Engineer: The target is a type II toxin-antitoxin system HicB family antitoxin from Bacteroidota: MRKLRAIISKGPEDYGAWIEKFPGVYGAGETVAEAKKNLKEGLKLYVKHNEVPDWLKNKEYVVIYKYDSQSFLNYFKGIFTNAALERLSGINQRQINHYATGRKKPRPEQLKKLEIGIHKLAGELLAVEL

The starting nanobody, numbered sequentially, is: QVQLVESGGGLVQAGGSLRLSCGASGTIALMQDLGWYRQASGKQRELVASIDNDYIEDYADSVKGRFTISRDNAKNTVYLQMNSLKPEDTAVYYCKARGVFGPDASAYWGQGTQVTVSS

Analyst: Every structure and outcome here comes from a computer prediction, not a measurement.

Engineer: The first mutant has valine in place of Ile56 and isoleucine in place of Glu57, both in CDR2. Ile56 lies against target Lys40 and Glu41; Glu57's backbone hydrogen-bonds to target Lys44. Would you expect a looser hold?

Analyst: Yes, the predicted hold loosens. Val56 keeps those neighbours and adds target Lys37, and the backbone bond survives, but binder Gln32 loses target Val63. The local contacts don't explain the drop.

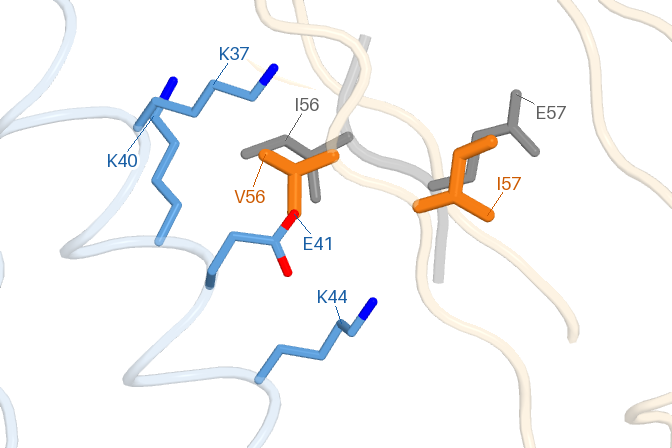
Valine in place of Ile56 and isoleucine in place of Glu57 by target Lys40, Glu41 and Lys44, with old side chains gray, new ones orange and target residues blue. Each close-up shows one of several predicted models, with close polar atoms joined by dashes; the text goes by what most predictions agree on, which may be fewer bonds.

Engineer: The starting design remains our template. Asp54 forms a salt bridge with target Lys40, and Gly99 in CDR3 grazes target Val62. What happens to affinity with isoleucine in place of Asp54 and leucine in place of Gly99?

Analyst: Predicted affinity falls sharply, and no reliable complex emerges. Isoleucine cannot pair with lysine's charge, and leucine may crowd the loop.

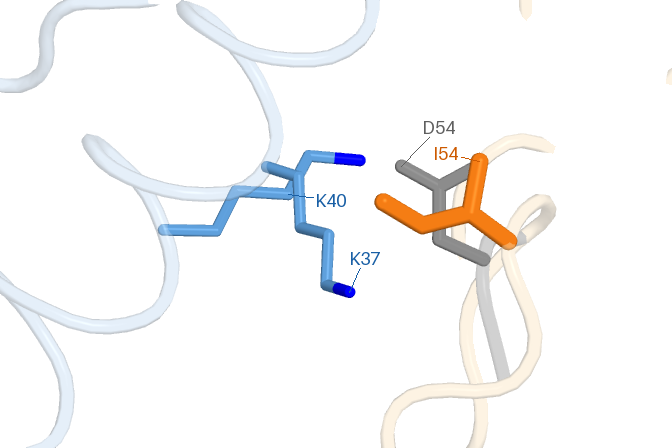
Isoleucine in place of Asp54, with target Lys37 and Lys40.

Engineer: Does binding hold with aspartate in place of Ile56 and tyrosine in place of Ser106, which brushes target Met1 and Val62?

Analyst: It likely stays about level, so the template stands. Asp56 forms a salt bridge with target Lys44, perhaps offsetting reduced contact with target Lys40. Tyr106 finds no lasting partner.

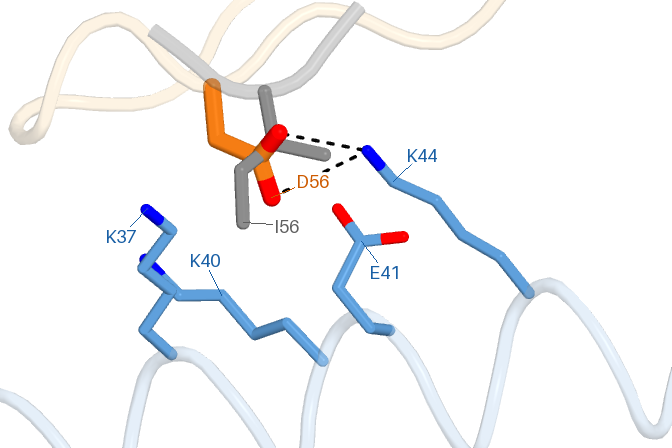
Aspartate in place of Ile56, with target Lys40, Glu41 and Lys44.

Engineer: Take tryptophan in place of Ile56 and valine in place of Asp33, a CDR1 residue just reaching target Lys59. Tighter or looser?

Analyst: Far looser, by prediction. The binder's placement becomes uncertain, so neither change can be singled out.

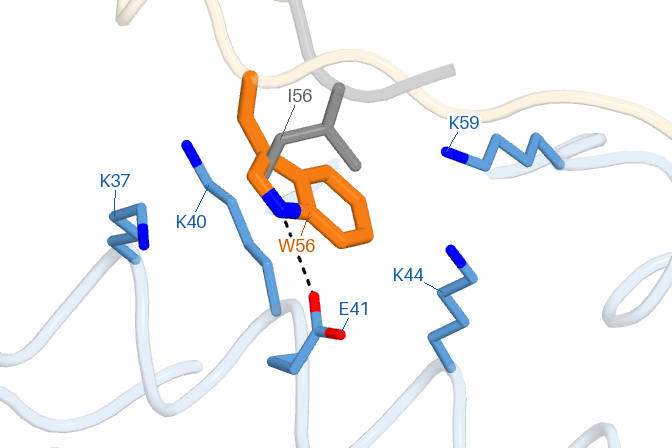
Tryptophan in place of Ile56, with target Lys40, Glu41 and Lys44.

Engineer: Asp58 pairs with target Lys48 and Lys59. Arg98 hydrogen-bonds to the backbone of target Lys59 and Tyr61, despite Lys59's like charge. How does leucine in place of Asp58, with lysine in place of Arg98, rank against the template?

Analyst: The template appears much stronger; the mutant has no dependable fit. Leucine removes an acid from among lysines while position 98 stays positive, probably a poor combination.

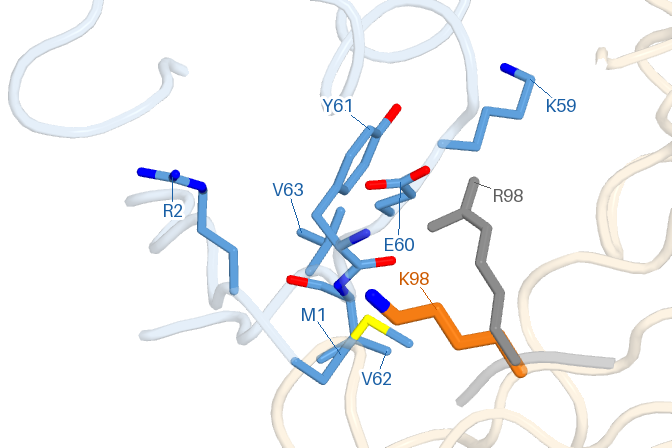
Lysine in place of Arg98, overlaid on the template's pose by target Lys59 and Tyr61.

Engineer: Lys96 hydrogen-bonds to target Lys59's backbone, and Ala107 skims target Met1. Would I regret ordering proline in place of Lys96 with tyrosine in place of Ala107?

Analyst: Probably: predicted binding is far worse, without a settled position. Proline may distort the base of CDR3, or tyrosine may be too bulky.

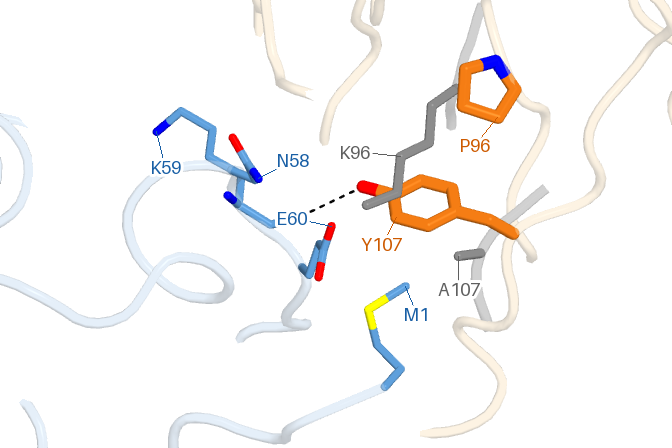
Proline in place of Lys96 and tyrosine in place of Ala107, with target Met1 and Lys59.

Engineer: Would glutamate in place of Asp54 loosen the hold, alongside methionine in place of Ala105, which nestles against target Met1, Lys3 and Val62?

Analyst: Yes, greatly, in a prediction that yields no trustworthy complex. The charge is preserved, so either longer side chain may simply fit badly.

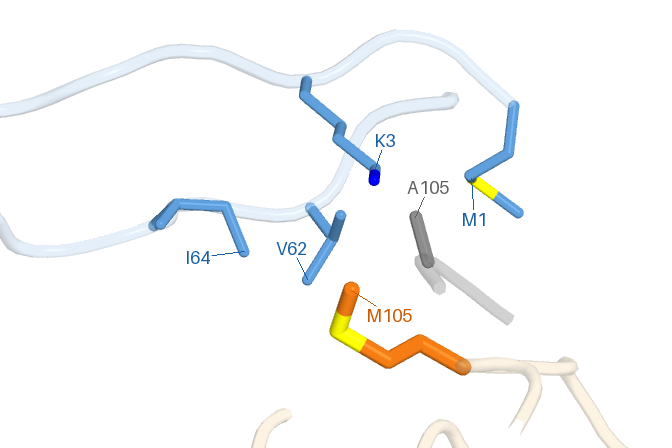
Methionine in place of Ala105, with target Met1, Lys3 and Val62.

Engineer: Ser50 rests on target Lys59. What does leucine in place of Ser50, with isoleucine in place of Asp54, do to affinity?

Analyst: Computed affinity plunges, and the docking is unresolved. Both changes put hydrophobic groups where polar ones faced lysines, a plausible cause.

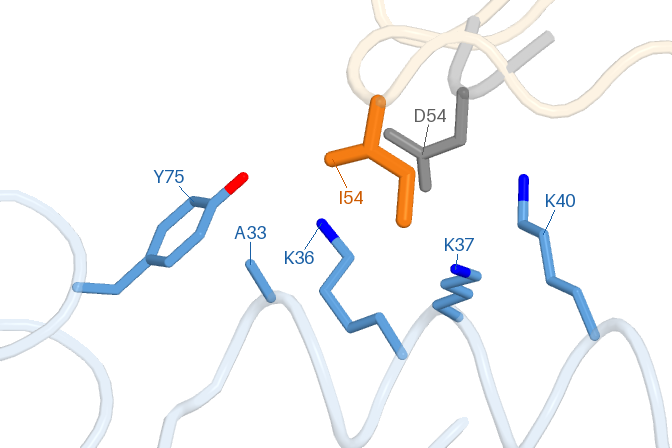
Isoleucine in place of Asp54, with target Lys36, Lys37 and Lys40.

Engineer: Leu30 lightly touches target Leu126, while Val100 sits against target Val62 and Ile64. With histidine in place of Leu30 and leucine in place of Val100, is binding kept, gained or lost?

Analyst: Much of it is likely lost. Neither new residue holds a contact, and binder Gln32 leaves target Val63, suggesting that this side of the interface pulls away.

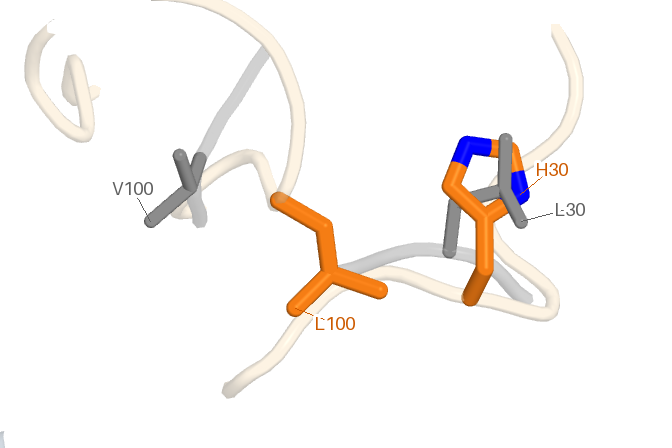
Histidine in place of Leu30 and leucine in place of Val100, with the old binder overlaid on the new pose and no target residue near enough to draw.

Engineer: Is the binder tighter or looser with tyrosine in place of Asp54 and tryptophan in place of Asp58, the acids facing target Lys40, Lys48 and Lys59?

Analyst: Much looser in the prediction, with no convincing arrangement. Aromatic rings apparently cannot replace those salt bridges.

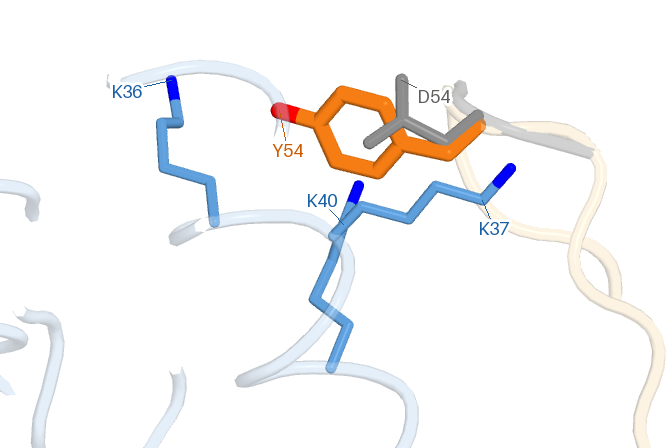
Tyrosine in place of Asp54, overlaid on the template's pose by target Lys37 and Lys40.

Engineer: Which ranks higher, the template or asparagine in place of Asp54 with phenylalanine in place of Ile56, both beside target Lys40?

Analyst: The template is predicted to bind far better. Phe56 covers target Lys40, Glu41 and Lys44, but Asn54 only grazes target Lys40 and Tyr75. Asparagine has aspartate's shape without its charge, so the missing salt bridge is a reasonable suspect.

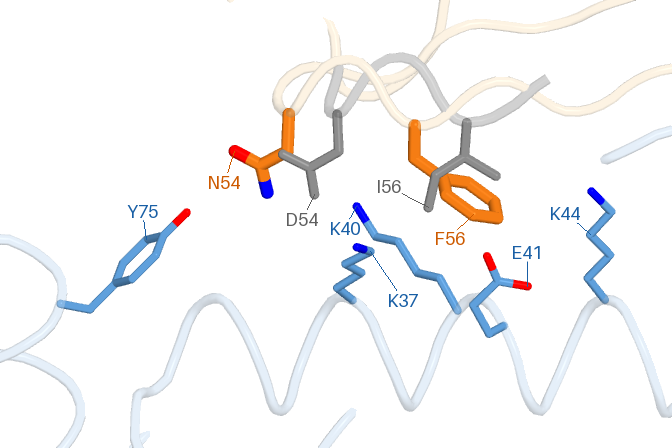
Asparagine in place of Asp54 and phenylalanine in place of Ile56, with target Lys40, Glu41, Lys44 and Tyr75.

Engineer: Asp52 also pairs with target Lys40. Would I regret threonine in place of Asp52 with arginine in place of Glu57?

Analyst: Probably; modelled binding is much worse and the placement unreliable. Removing two acids and adding a base should suit this lysine-rich helix poorly.

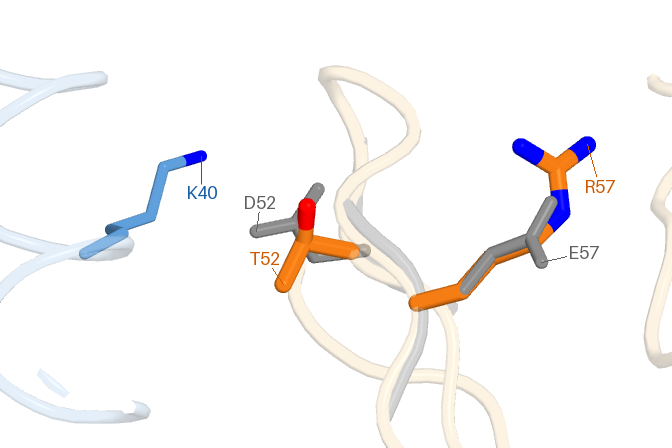
Threonine in place of Asp52 and arginine in place of Glu57, overlaid on the template's pose by target Lys40.

Engineer: Would you expect leucine in place of Asp33 and asparagine in place of Arg98, both near target Lys59, to loosen the hold?

Analyst: No, the predicted hold tightens, and this mutant becomes the template. Leu33 leans on target Lys59. Asn98 keeps both backbone hydrogen bonds and touches target Met1, though binder Lys96 loses its bond. Relief of charge repulsion may help, as may the new packing.

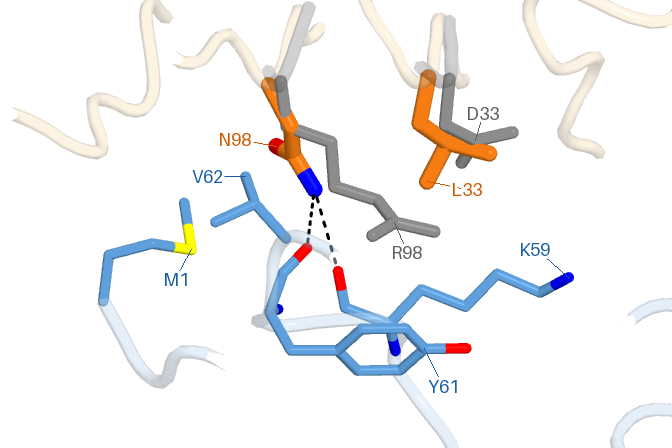
Leucine in place of Asp33 and asparagine in place of Arg98, with target Met1, Lys59 and Tyr61.

Engineer: What happens to affinity with aspartate in place of Leu33, plus serine in place of Pro103, whose backbone hydrogen-bonds to target Lys3?

Analyst: Predicted affinity holds about steady, so we keep the template. Ser103 retains that bond, which needs no particular side chain. Asp33 hardly reaches target Lys59, but binder Lys96 regains its bond. This hints that Asn98 matters more than Leu33, without isolating it.

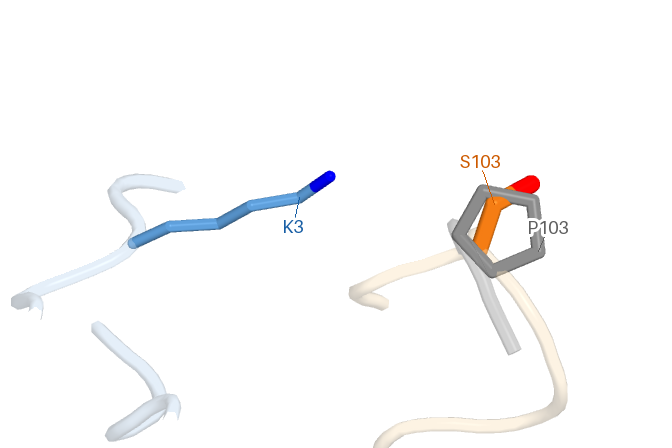
Serine in place of Pro103, with target Lys3.

Engineer: Here Ile56 touches target Lys37, Lys40 and Glu41, and Val100 touches target Val62 and Ile64. Do we keep, gain or lose binding with tryptophan in place of Ile56 and leucine in place of Val100?

Analyst: We likely gain, and both changes enter the template. Trp56 spreads across target Lys40, Glu41 and Lys44, hydrogen-bonding to Glu41; its broad ring plausibly suits those long side chains. Leu100 meets target Ile64, and binder Asp58 gains a salt bridge to target Lys44. Each change fared badly in an earlier pair, so context evidently matters.

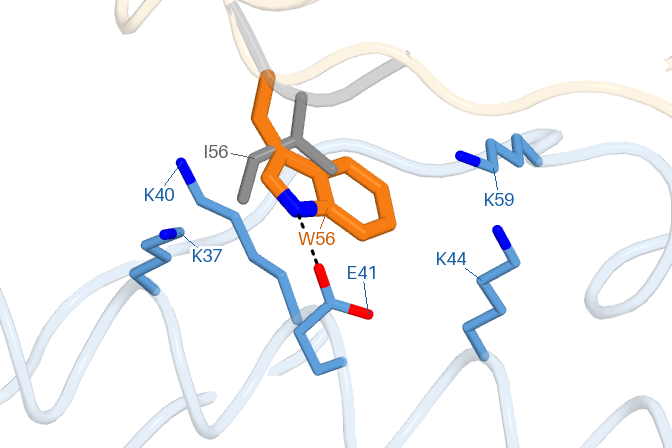
Tryptophan in place of Ile56, with target Lys40, Glu41 and Lys44.

Engineer: Asp54 still pairs with target Lys40, and Gly99 still skims target Val62. Tighter or looser with phenylalanine in place of Asp54 and isoleucine in place of Gly99?

Analyst: Far looser, as modelled, with no credible complex. Losing the acid or crowding the loop could again be responsible.

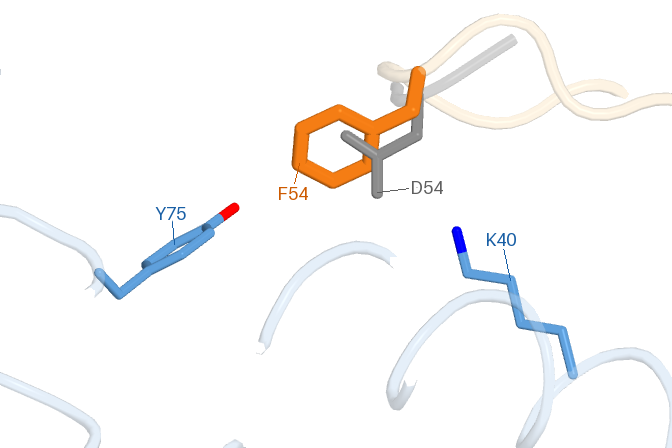
Phenylalanine in place of Asp54, overlaid on the template's pose by target Lys40 and Tyr75.

Engineer: Asn53 now has no consistent target contact, while Trp56 spans the helix. How does aspartate in place of Asn53, with valine in place of Trp56, rank?

Analyst: The template looks much stronger, and the mutant's position is uncertain. Valine lacks the ring's reach and hydrogen bond, though Asp53 might also disturb CDR2.

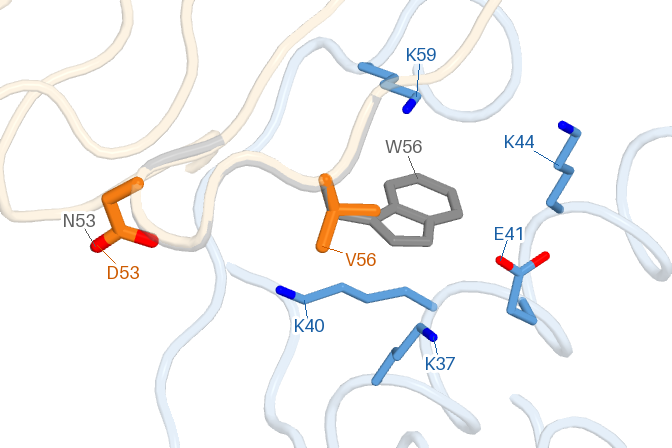
Aspartate in place of Asn53 and valine in place of Trp56, overlaid on the template's pose by target Lys40, Glu41 and Lys44.

Engineer: Which design is best overall?

Analyst: The one carrying Leu33, Trp56, Asn98 and Leu100, confidently modelled and predicted to bind far better than the start: QVQLVESGGGLVQAGGSLRLSCGASGTIALMQLLGWYRQASGKQRELVASIDNDYWEDYADSVKGRFTISRDNAKNTVYLQMNSLKPEDTAVYYCKANGLFGPDASAYWGQGTQVTVSS

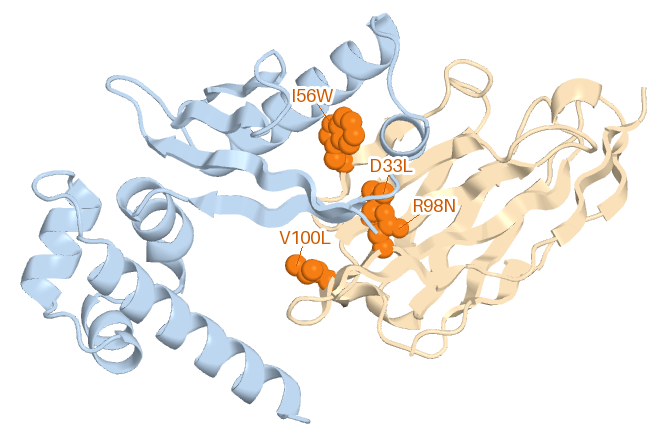
The final complex, with the target pale blue, the binder pale orange and the changed side chains as orange spheres.

Engineer: What does this target want from a binder?

Analyst: The predictions favor acids facing its lysines: binder Asp52 and Asp54 at target Lys40, and binder Asp58 at target Lys44 and Lys59, with tryptophan at binder position 56 covering the helix.

Along the target's loop and strand, they favor hydrogen bonds to its backbone from binder Gln32, Tyr37 and a neutral Asn98. Hydrophobic packing completes the fit, with binder Leu30 on target Leu126, Leu100 on target Ile64 and Ala105 on target Val62. Binder positions 33 and 103 appear more forgiving.

They disfavor replacing those three acids, even with glutamate at 54, adding positive charge near the lysines, proline at binder position 96, and bulk at 50, 99, 105 or 107. Every change comes paired with another, so each of these preferences is an inference.